# Mutations in a minibinder against general stress protein 26

A tryptophan on one helix of bacterial general stress protein 26 is the landmark of the site studied here. Around it lie phenylalanines, a strand bearing methionine and alanine, and several basic side chains. The binder is a helical protein of 65 residues. No experiment stands behind the structures or outcomes below; all are predictions.

Target sequence: MPETKTHEEAVQKISKMIKKSRIVMLTTFTEEGHLHARPMAMQDIEFDGDLWFFTGKSSPKVHQIEDQPRVNVAFSDPEHQNYVSLSGRASLVIDAQKNKQFWTPAFEAWFPEGLDDPELALLKIHVDGAEYWDAPSSTVAHVVGFVQAKLTGKPGDPGDHAKVEL

Starting binder sequence: SRDELNKAFSELKEAARKRDKEEFERALENVRRAIRRDKDLSEEEKEEGQKRANFIRALFYSFQH

Folding the sequences together gives this model.
Amino acid sequence: MPETKTHEEAVQKISKMIKKSRIVMLTTFTEEGHLHARPMAMQDIEFDGDLWFFTGKSSPKVHQIEDQPRVNVAFSDPEHQNYVSLSGRASLVIDAQKNKQFWTPAFEAWFPEGLDDPELALLKIHVDGAEYWDAPSSTVAHVVGFVQAKLTGKPGDPGDHAKVEL
Amino acid sequence: SRDELNKAFSELKEAARKRDKEEFERALENVRRAIRRDKDLSEEEKEEGQKRANFIRALFYSFQH
């Protein structure tokens, strides 16, 4: 039986798994009620319970998350047999300071006016549940609600702090 | 050479700006080939170059959808 994982242990594990590739699949609901997914490229930043991606404000996924913010983020690395499924809520964030923090020249192809590009925005995903499969340990771990107590000191859901279930 | 790799990546970014999937994928393969054929790059540098190409490819499809 796998051990119950602490919230911090789960965050560190997930961060390492995703950091290797930084490419994930984001699934959103369409207006027609279907699930739609596309690759997303994360910046090389520490995962702390939130995921951040650049997006255009007029992108279809922005309309989709404004209508239904519930999303899934999936990561698959068959070479190392590492897999992650993240449940969360997406929101659009306009933040010039974070734009500057995350910006690299690679984004110039899509945002030719740079940090001043009127389409430039951030998609934030607040993760409230996670499952991962880590081949080196054969451990399956499930973590829920691992951001609330860290950010505000408020009580979270009694299950937020990661009793890991198979 | 470094100039050839910089030119290949610049052409890839230009193809991405046009948002033409077929042109982008052809430019991407040209980048990957330039990395593989480069005689001055270490194996670690070639691997990092391919990861950068993978990242740009993900951005292309991310911003289309």
């Amino acid at each position: 039986m796998p051990e119950t994982k602490t919230h911090e242990e789960a965050v560190q594990k997930i961060s390492k798994m995703i950091k290797k590739s930084r490419i994930v699949m984001l699934t959103t609901f369409t207006e027609e009620g279907h699930l739609h997914a596309r690759p997303m490229a994360m910046q090389d930043i520490e995962f702390d319970g939130d995921l951040w991606f650049f997006t255009g404000k007029s992108s279809p996924k922005v309309h989709q998350i404004e209508d239904q913010p519930r999303v899934n983020v999936a990561f698959s690395d068959p070479e190392h047999q590492n897999y992650v499924s993240l449940s969360g809520r997406a929101s659009l964030v306009i933040d010039a300071q974070k734009n500057k923090q995350f910006w690299t020249p690679a984004f110039e192809a899509w945002f030719p006016e740079g940090l001043d590009d009127p389409e430039l925005a951030l998609l934030k995903i607040h993760v409230d549940g996670a499952e991962y499969w880590d081949a080196p340990s054969s451990t399956v771990a499930h973590v829920v609600g691992f951001v609330q107590a860290k950010l505000t000191g408020k009580p979270g859901d009694p299950g937020d702090h990661a009793k890991v279930e198979l | 050479s470094r100039d050839e790799l910089n030119k290949a990546f610049s052409e890839l970014k230009e193809a991405a700006r046009k948002r033409d999937k077929e042109e982008f994928e052809r430019a991407l393969e040209n980048v990957r080939r330039a990395i593989r054929r480069d005689k001055d790059l270490s194996e670690e540098e070639k691997e990092e170059g391919q990861k950068r190409a993978n990242f740009i490819r993900a951005l292309f499809y991310s911003f289309q959808h």

The binder meets the target mainly through its third helix and C-terminal residue, with Ala16 of its first helix also resting on target Trp110. Each trial mutates the parent, meaning the best design so far, and is compared with it. Mutations always refer to the binder.

## 1. p.Asn54Ser + p.Leu59Ala

On the third helix, Asn54 grazes target Ile23, while Leu59 packs against target Ala41, Phe107 and Trp110. If both mutations are introduced, binding is predicted to weaken, and the parent stays. The variant has no reliable pose. Alanine may leave a hydrophobic gap, although the two changes are not separated.

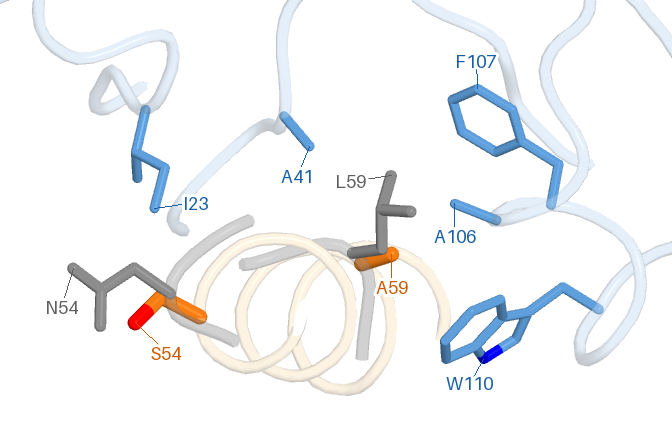
Binder p.Asn54Ser + p.Leu59Ala near target Ile23, Ala41, Phe107 and Trp110, with old side chains gray, new ones orange and target residues blue. Each close-up shows one of several predicted models, with close polar atoms joined by dashes; the text follows the consensus of the predictions, so the two can differ.

## 2. p.Phe63Trp

Phe63, late in the third helix, sits among target Phe54, Thr55, Phe107, Trp110 and Phe111. When you put tryptophan here, predicted affinity falls, so phenylalanine is kept. The complex can no longer be modelled with confidence. The larger indole ring probably exceeds the room in this aromatic pocket.

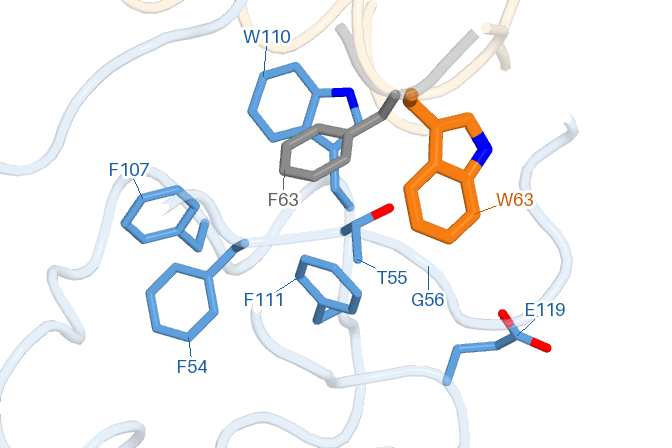
Binder p.Phe63Trp among target Phe54, Phe107, Trp110 and Phe111.

## 3. p.His65Gln

The terminal His65 lies against target His36 and Arg38, and its backbone hydrogen-bonds to the arginine. After this mutation, the binder is expected to bind as before, and the parent is unchanged. Gln65 touches both residues, hydrogen-bonds to His36 and forms a backbone-to-backbone bond with target Lys61. One set of polar contacts seems to substitute for another.

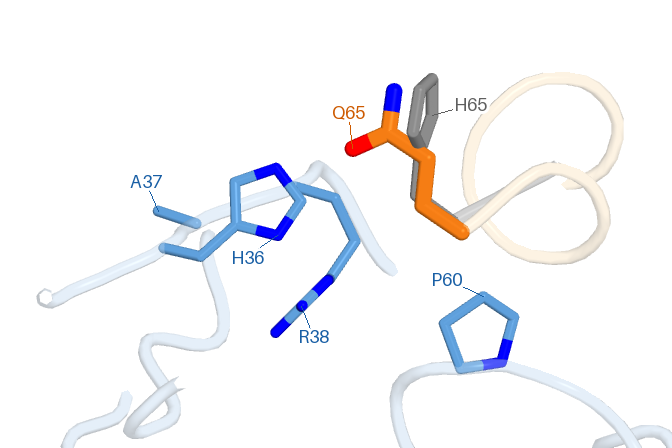
Binder p.His65Gln beside target His36 and Arg38.

## 4. p.Leu59Phe + p.Ser62Leu

Leu59 contacts target Ala41, Phe107 and Trp110. One turn along, Ser62 touches target Met40 and hydrogen-bonds through its backbone to target Lys61. If both are enlarged in this way, modelled binding weakens, and the pair is dropped. No dependable pose emerges. Either side chain could crowd the helix away from the target.

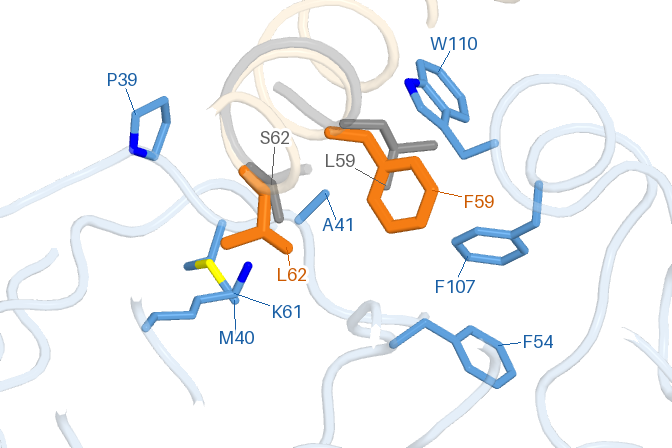
Binder p.Leu59Phe + p.Ser62Leu laid onto the parent's pose, near target Met40, Ala41, Lys61 and Trp110.

## 5. p.Ala58Pro

Ala58 rests on target Ile23 from within the third helix. When you put proline here, computed affinity falls, and alanine stays. The binder's placement becomes uncertain. Proline lacks the amide hydrogen that a helix needs, so it plausibly distorts the main binding segment.

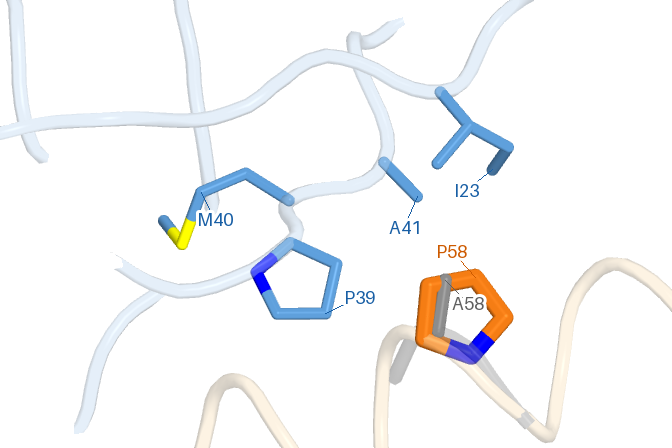
Binder p.Ala58Pro near target Ile23 and Ala41.

## 6. p.Phe63Met

Phe63 occupies the aromatic pocket beside target Trp110. After the change to methionine, predicted binding is about the same, and the parent is retained. Met63 reaches target Phe54, Phe107, Trp110 and Phe111, though not Thr55. A flexible hydrophobic chain can apparently adapt to the pocket, so a ring is not essential.

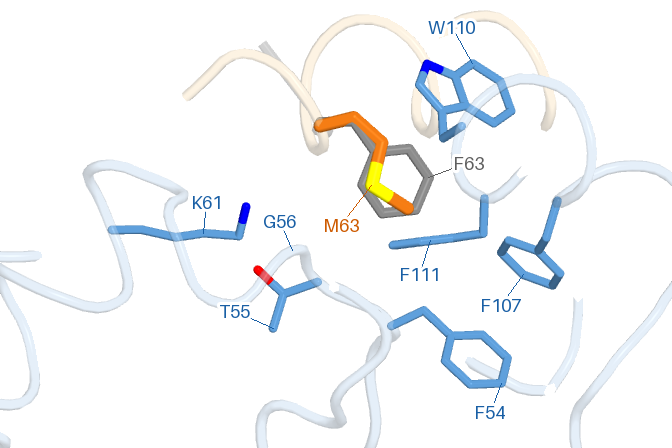
Binder p.Phe63Met among target Phe54, Phe107, Trp110 and Phe111.

## 7. p.Phe60Tyr + p.Phe63Leu

Phe60, on the third helix, leans on target Trp110, next to the pocket holding Phe63. If both mutations are made, binding is expected to weaken, and neither is adopted. The pose is unresolved. Branched leucine may fit less readily than methionine, but the new hydroxyl at position 60 could also be responsible.

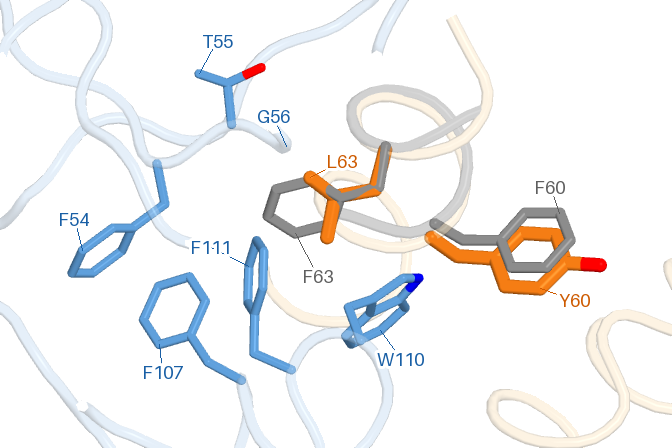
Binder p.Phe60Tyr + p.Phe63Leu near target Phe54, Phe107, Trp110 and Phe111.

## 8. p.Arg19Tyr + p.Leu59Phe

Arg19, in the loop after the first helix, brushes target Trp110, against which Leu59 packs. When you put in both aromatic residues, predicted affinity falls, and the parent stands. No convincing complex forms in the model. Phe59 also appears in trial 4, which suggests, without proving, that a ring fits poorly there.

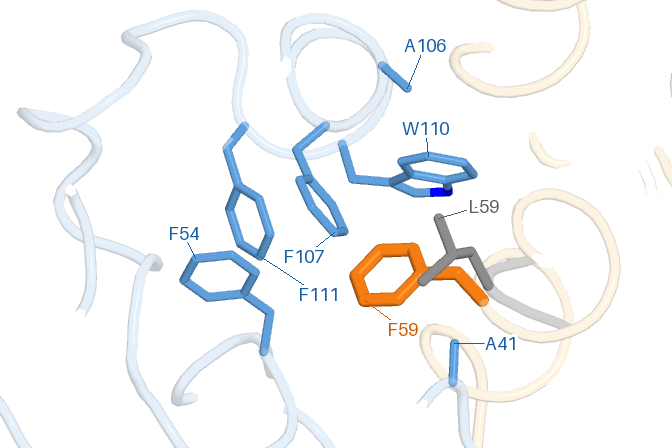
Binder p.Leu59Phe near target Ala41, Phe107 and Trp110.

## 9. p.Ser62Asn

Ser62 touches target Met40 and bonds through its backbone to target Lys61. After the mutation, the binder is predicted to bind as before, so serine remains. Asn62 keeps those contacts and adds hydrogen bonds to the backbones of target Pro39 and Phe54, while binder Ala58 reaches target Ala41. However, Phe60 leaves target Trp110 and His65 loses its bond to target Arg38. The gains and losses may cancel.

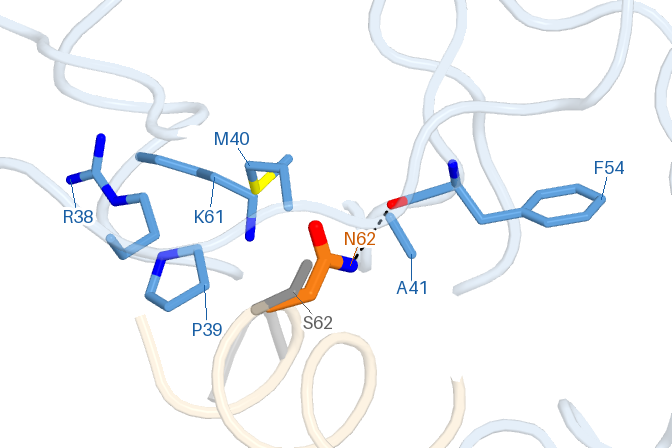
Binder p.Ser62Asn near target Pro39, Met40, Phe54 and Lys61.

## 10. p.Ala58His + p.Phe63His

Ala58 contacts target Ile23, and Phe63 fills the aromatic pocket. If histidine is introduced at both, computed binding weakens, and the variant is discarded. It has no trustworthy pose. Added bulk at 58, a polar ring in a hydrophobic pocket at 63, or both could explain this.

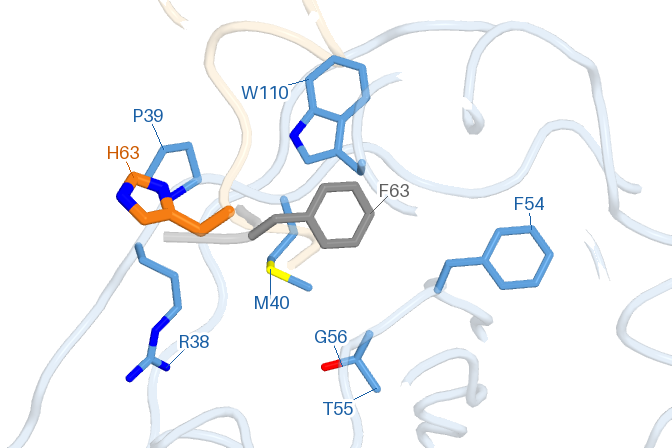
Binder p.Phe63His near target Phe54, Thr55 and Trp110.

## 11. p.Arg19Phe + p.Ile56Trp

Loop residue Arg19 and third-helix Ile56 each skim target Trp110. When you put in these mutations, predicted affinity holds, and the parent continues. Both new rings pack on Trp110, Trp56 also meets target Ala106, and Ala58 gains target Ala41. The contacts do not explain why this extra packing brings no benefit.

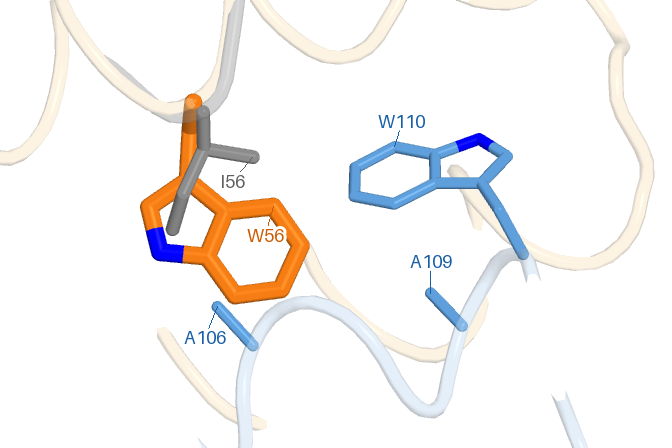
Binder p.Ile56Trp beside target Ala106, Ala109 and Trp110.

## 12. p.Lys13Ile + p.Ser62Glu

Lys13, on the first helix, lightly touches target Pro105, Ala106 and Ala109; Ser62 contacts target Met40 and Lys61. After both mutations, expected binding is much as before, and neither is kept. Ile13 only grazes the alanines. Glu62 retains Met40 and bonds to the backbone of target Ala41, and Arg19 bonds to that of target Ala109. These gains may be offset by the loss of the Lys61 bond and of contacts from binder Tyr61, Phe63 and His65 to target Pro39, Phe107 and Arg38, respectively.

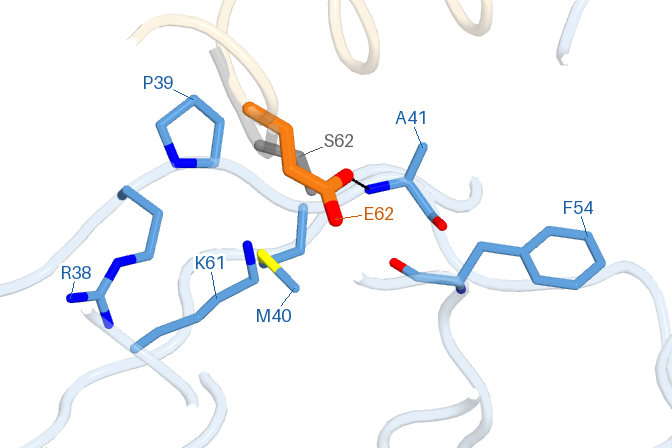
Binder p.Ser62Glu near target Met40, Ala41 and Lys61.

## 13. p.Arg17Tyr + p.Leu59Ser

First-helix Arg17 has marginal contact with target Glu108 and Ala109, whereas Leu59 packs on target Ala41, Phe107 and Trp110. If both are replaced, binding is predicted to weaken, and the parent stays. The model settles on no clear pose. Small, polar serine seems ill suited to leucine's hydrophobic surroundings, though Tyr17 may contribute.

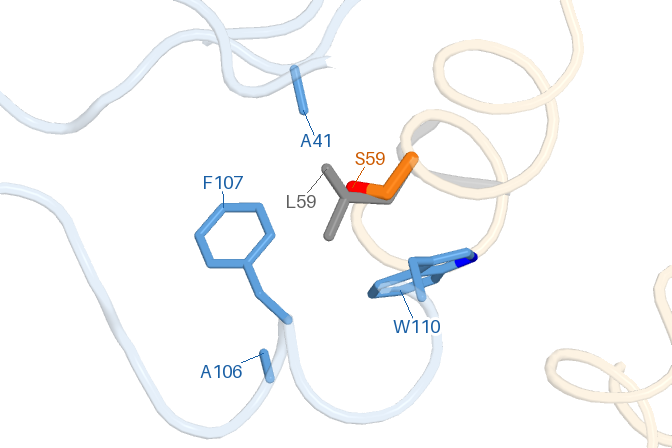
Binder p.Leu59Ser near target Ala41, Phe107 and Trp110.

## 14. p.Asn54Tyr + p.Phe63Leu

Asn54 lies at the edge of target Ile23, and Phe63 in the aromatic pocket. When you put in this pair, modelled affinity falls, and it is set aside. The pose is again unreliable. Together with trial 7, this casts suspicion on leucine's shape at 63, although that mutation is not tested alone.

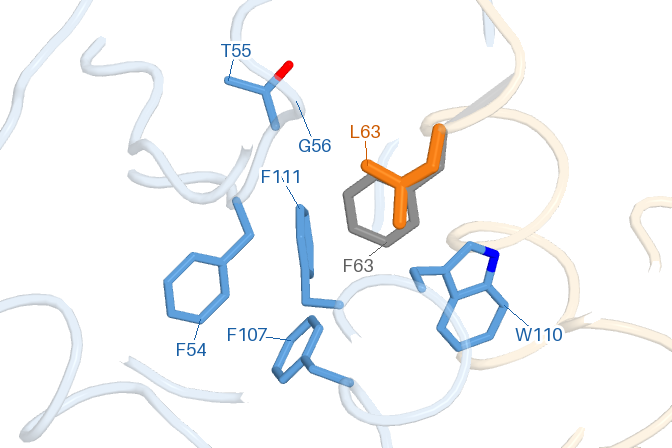
Binder p.Phe63Leu among target Phe54, Phe107, Trp110 and Phe111.

## 15. p.Phe60Trp + p.His65Asp

Phe60 packs on target Trp110, and His65 on target His36 and Arg38. After these mutations, the binder is predicted to bind more tightly, and the variant becomes the parent. Trp60 stays on Trp110, Asp65 lies against Arg38 without the histidine's other contacts, and Ala58 gains target Ala41. A broader ring and a negative charge near arginine are both plausible causes, and their shares are unknown.

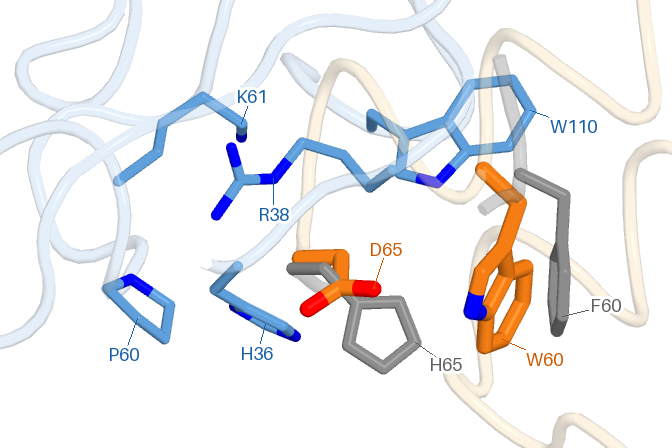
Binder p.Phe60Trp + p.His65Asp near target His36, Arg38, Lys61 and Trp110.

## 16. p.Phe55Tyr + p.Leu59Asn

On the third helix, Phe55 packs against target Arg22 and Ala41, and Leu59 against target Ala41, Phe107 and Trp110. If both mutations are introduced, binding is expected to weaken, so the trial 15 design remains the parent. Tyr55 keeps its packing and hydrogen-bonds to the backbone of target Met42, and binder Tyr61 gains target Arg38. Asn59, however, retains only Trp110, and this loss of hydrophobic contact is the likelier cause.

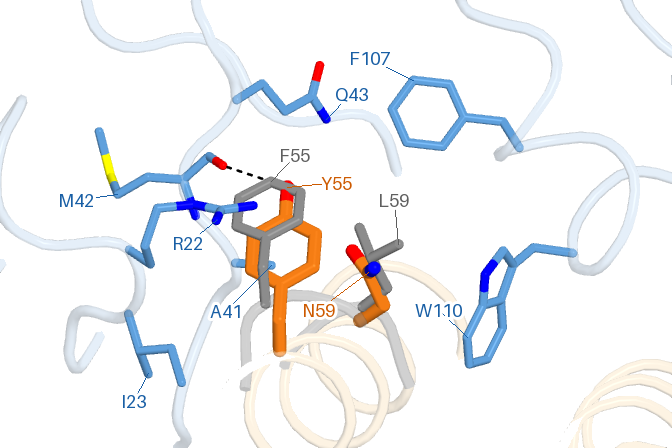
Binder p.Phe55Tyr + p.Leu59Asn near target Arg22, Ala41, Met42 and Trp110.

## 17. p.Lys13Leu

In the current parent, first-helix Lys13 rests on target Ala109. When you put leucine here, predicted affinity rises, and the mutation is carried forward. Leu13 packs on target Ala106 instead. A nonpolar, helix-favoring residue probably suits this alanine-bearing surface. Isoleucine shows no gain in trial 12, but it differs in shape and comes with another mutation.

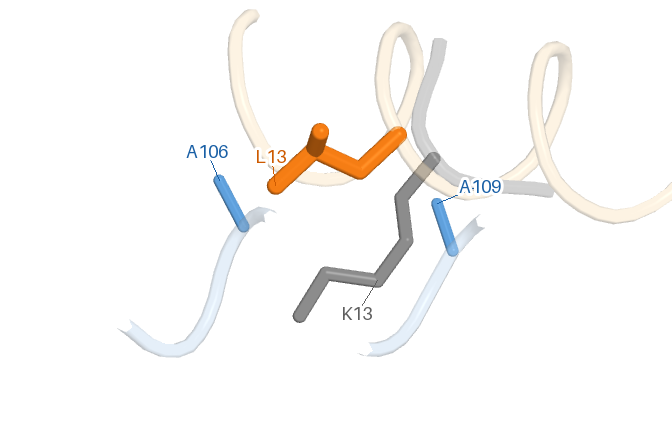
Binder p.Lys13Leu beside target Ala106 and Ala109.

## 18. p.Phe55Tyr + p.Ser62Gly

Phe55 contacts target Arg22 and Ala41, and Ser62 contacts target Met40 and Lys61. After both mutations, computed binding is tighter, and this variant becomes the parent. Tyr55 again adds a bond to the backbone of target Met42. Gly62 gives up Met40, keeps the Lys61 bond and pairs backbone to backbone with target Pro39. The hydroxyl, a closer backbone approach, or both may help. The result also points toward Asn59 as the liability in trial 16.

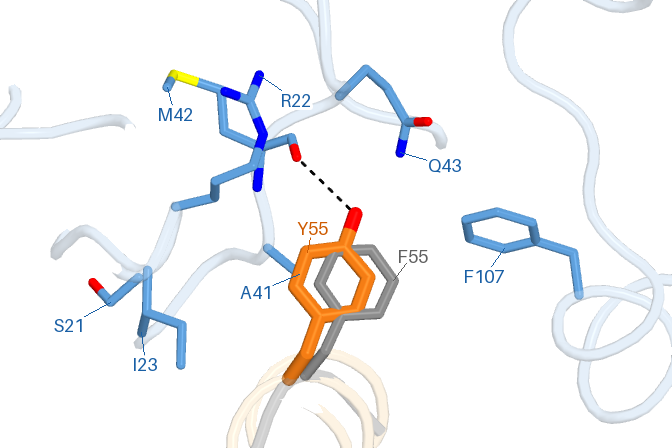
Binder p.Phe55Tyr near target Arg22, Ala41 and Met42.

## 19. p.Lys51Asp + p.Asp65Gln

Third-helix Lys51 grazes target Lys20. In this parent, Asp65 forms a salt bridge with target Arg38 and hydrogen bonds with target Lys61. If both are mutated, binding is predicted to weaken, and the parent is kept. Asp51 makes no stable target contact. Gln65 bonds to target His36 and the Lys61 backbone and still touches Arg38, but cannot form the salt bridge. That loss is a likely cause, though it is not isolated.

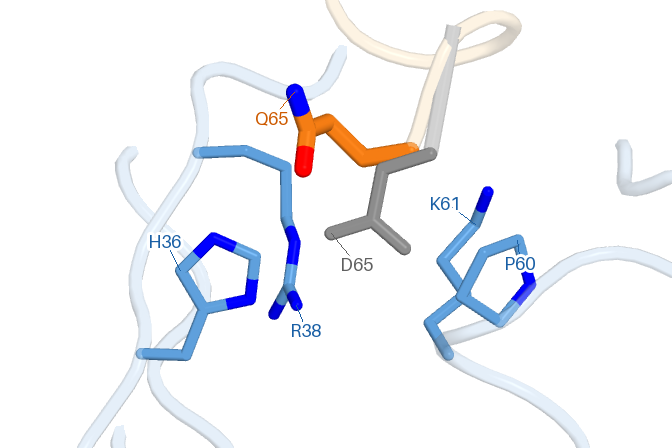
Binder p.Asp65Gln near target His36, Arg38 and Lys61.

## Final design

The best design comes from trial 18 and carries p.Lys13Leu + p.Phe55Tyr + p.Phe60Trp + p.Ser62Gly + p.His65Asp. It is predicted to bind far better than the starting binder, with a confidently modelled interface.

Final binder sequence: SRDELNKAFSELLEAARKRDKEEFERALENVRRAIRRDKDLSEEEKEEGQKRANYIRALWYGFQD

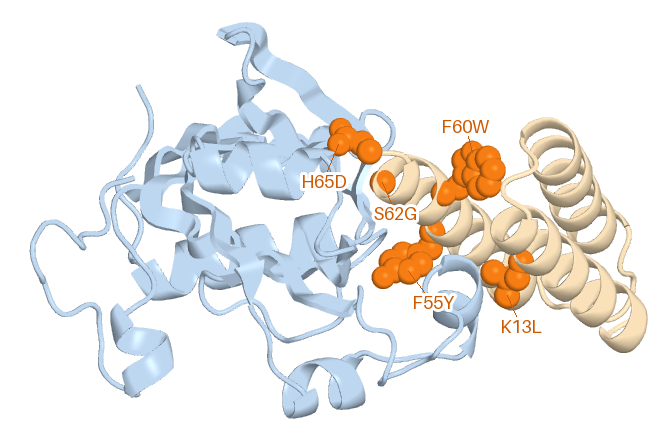
The final complex, with the target pale blue, the binder pale orange and side chains that differ from the start as orange spheres.

## What the predictions favor

The predictions favor a hydrophobic core built around target Trp110. Binder position 63 suits phenylalanine, with methionine tolerated, and position 59 suits leucine, bridging target Ala41, Phe107 and Trp110. Binder Ala16, Arg19 and Trp60 also surround the target tryptophan, while Leu13 gives an individually supported gain against target Ala106.

Along the target's strand and adjoining loops, the favored binder has Ala58 against Ile23 and Ala41, Tyr55 bonding to the Met42 backbone, and Tyr61 and Gly62 beside Pro39. Its acidic Asp65 faces target Arg38 and Lys61. The support for Tyr55, Trp60, Gly62 and Asp65 comes only from paired mutations.

The clearest things to avoid are proline at 58 and tryptophan at 63. Paired mutations also argue against leucine or histidine at 63 and against smaller, polar or aromatic residues at 59. Extra rings at 19 and 56 add contacts without improving predicted binding.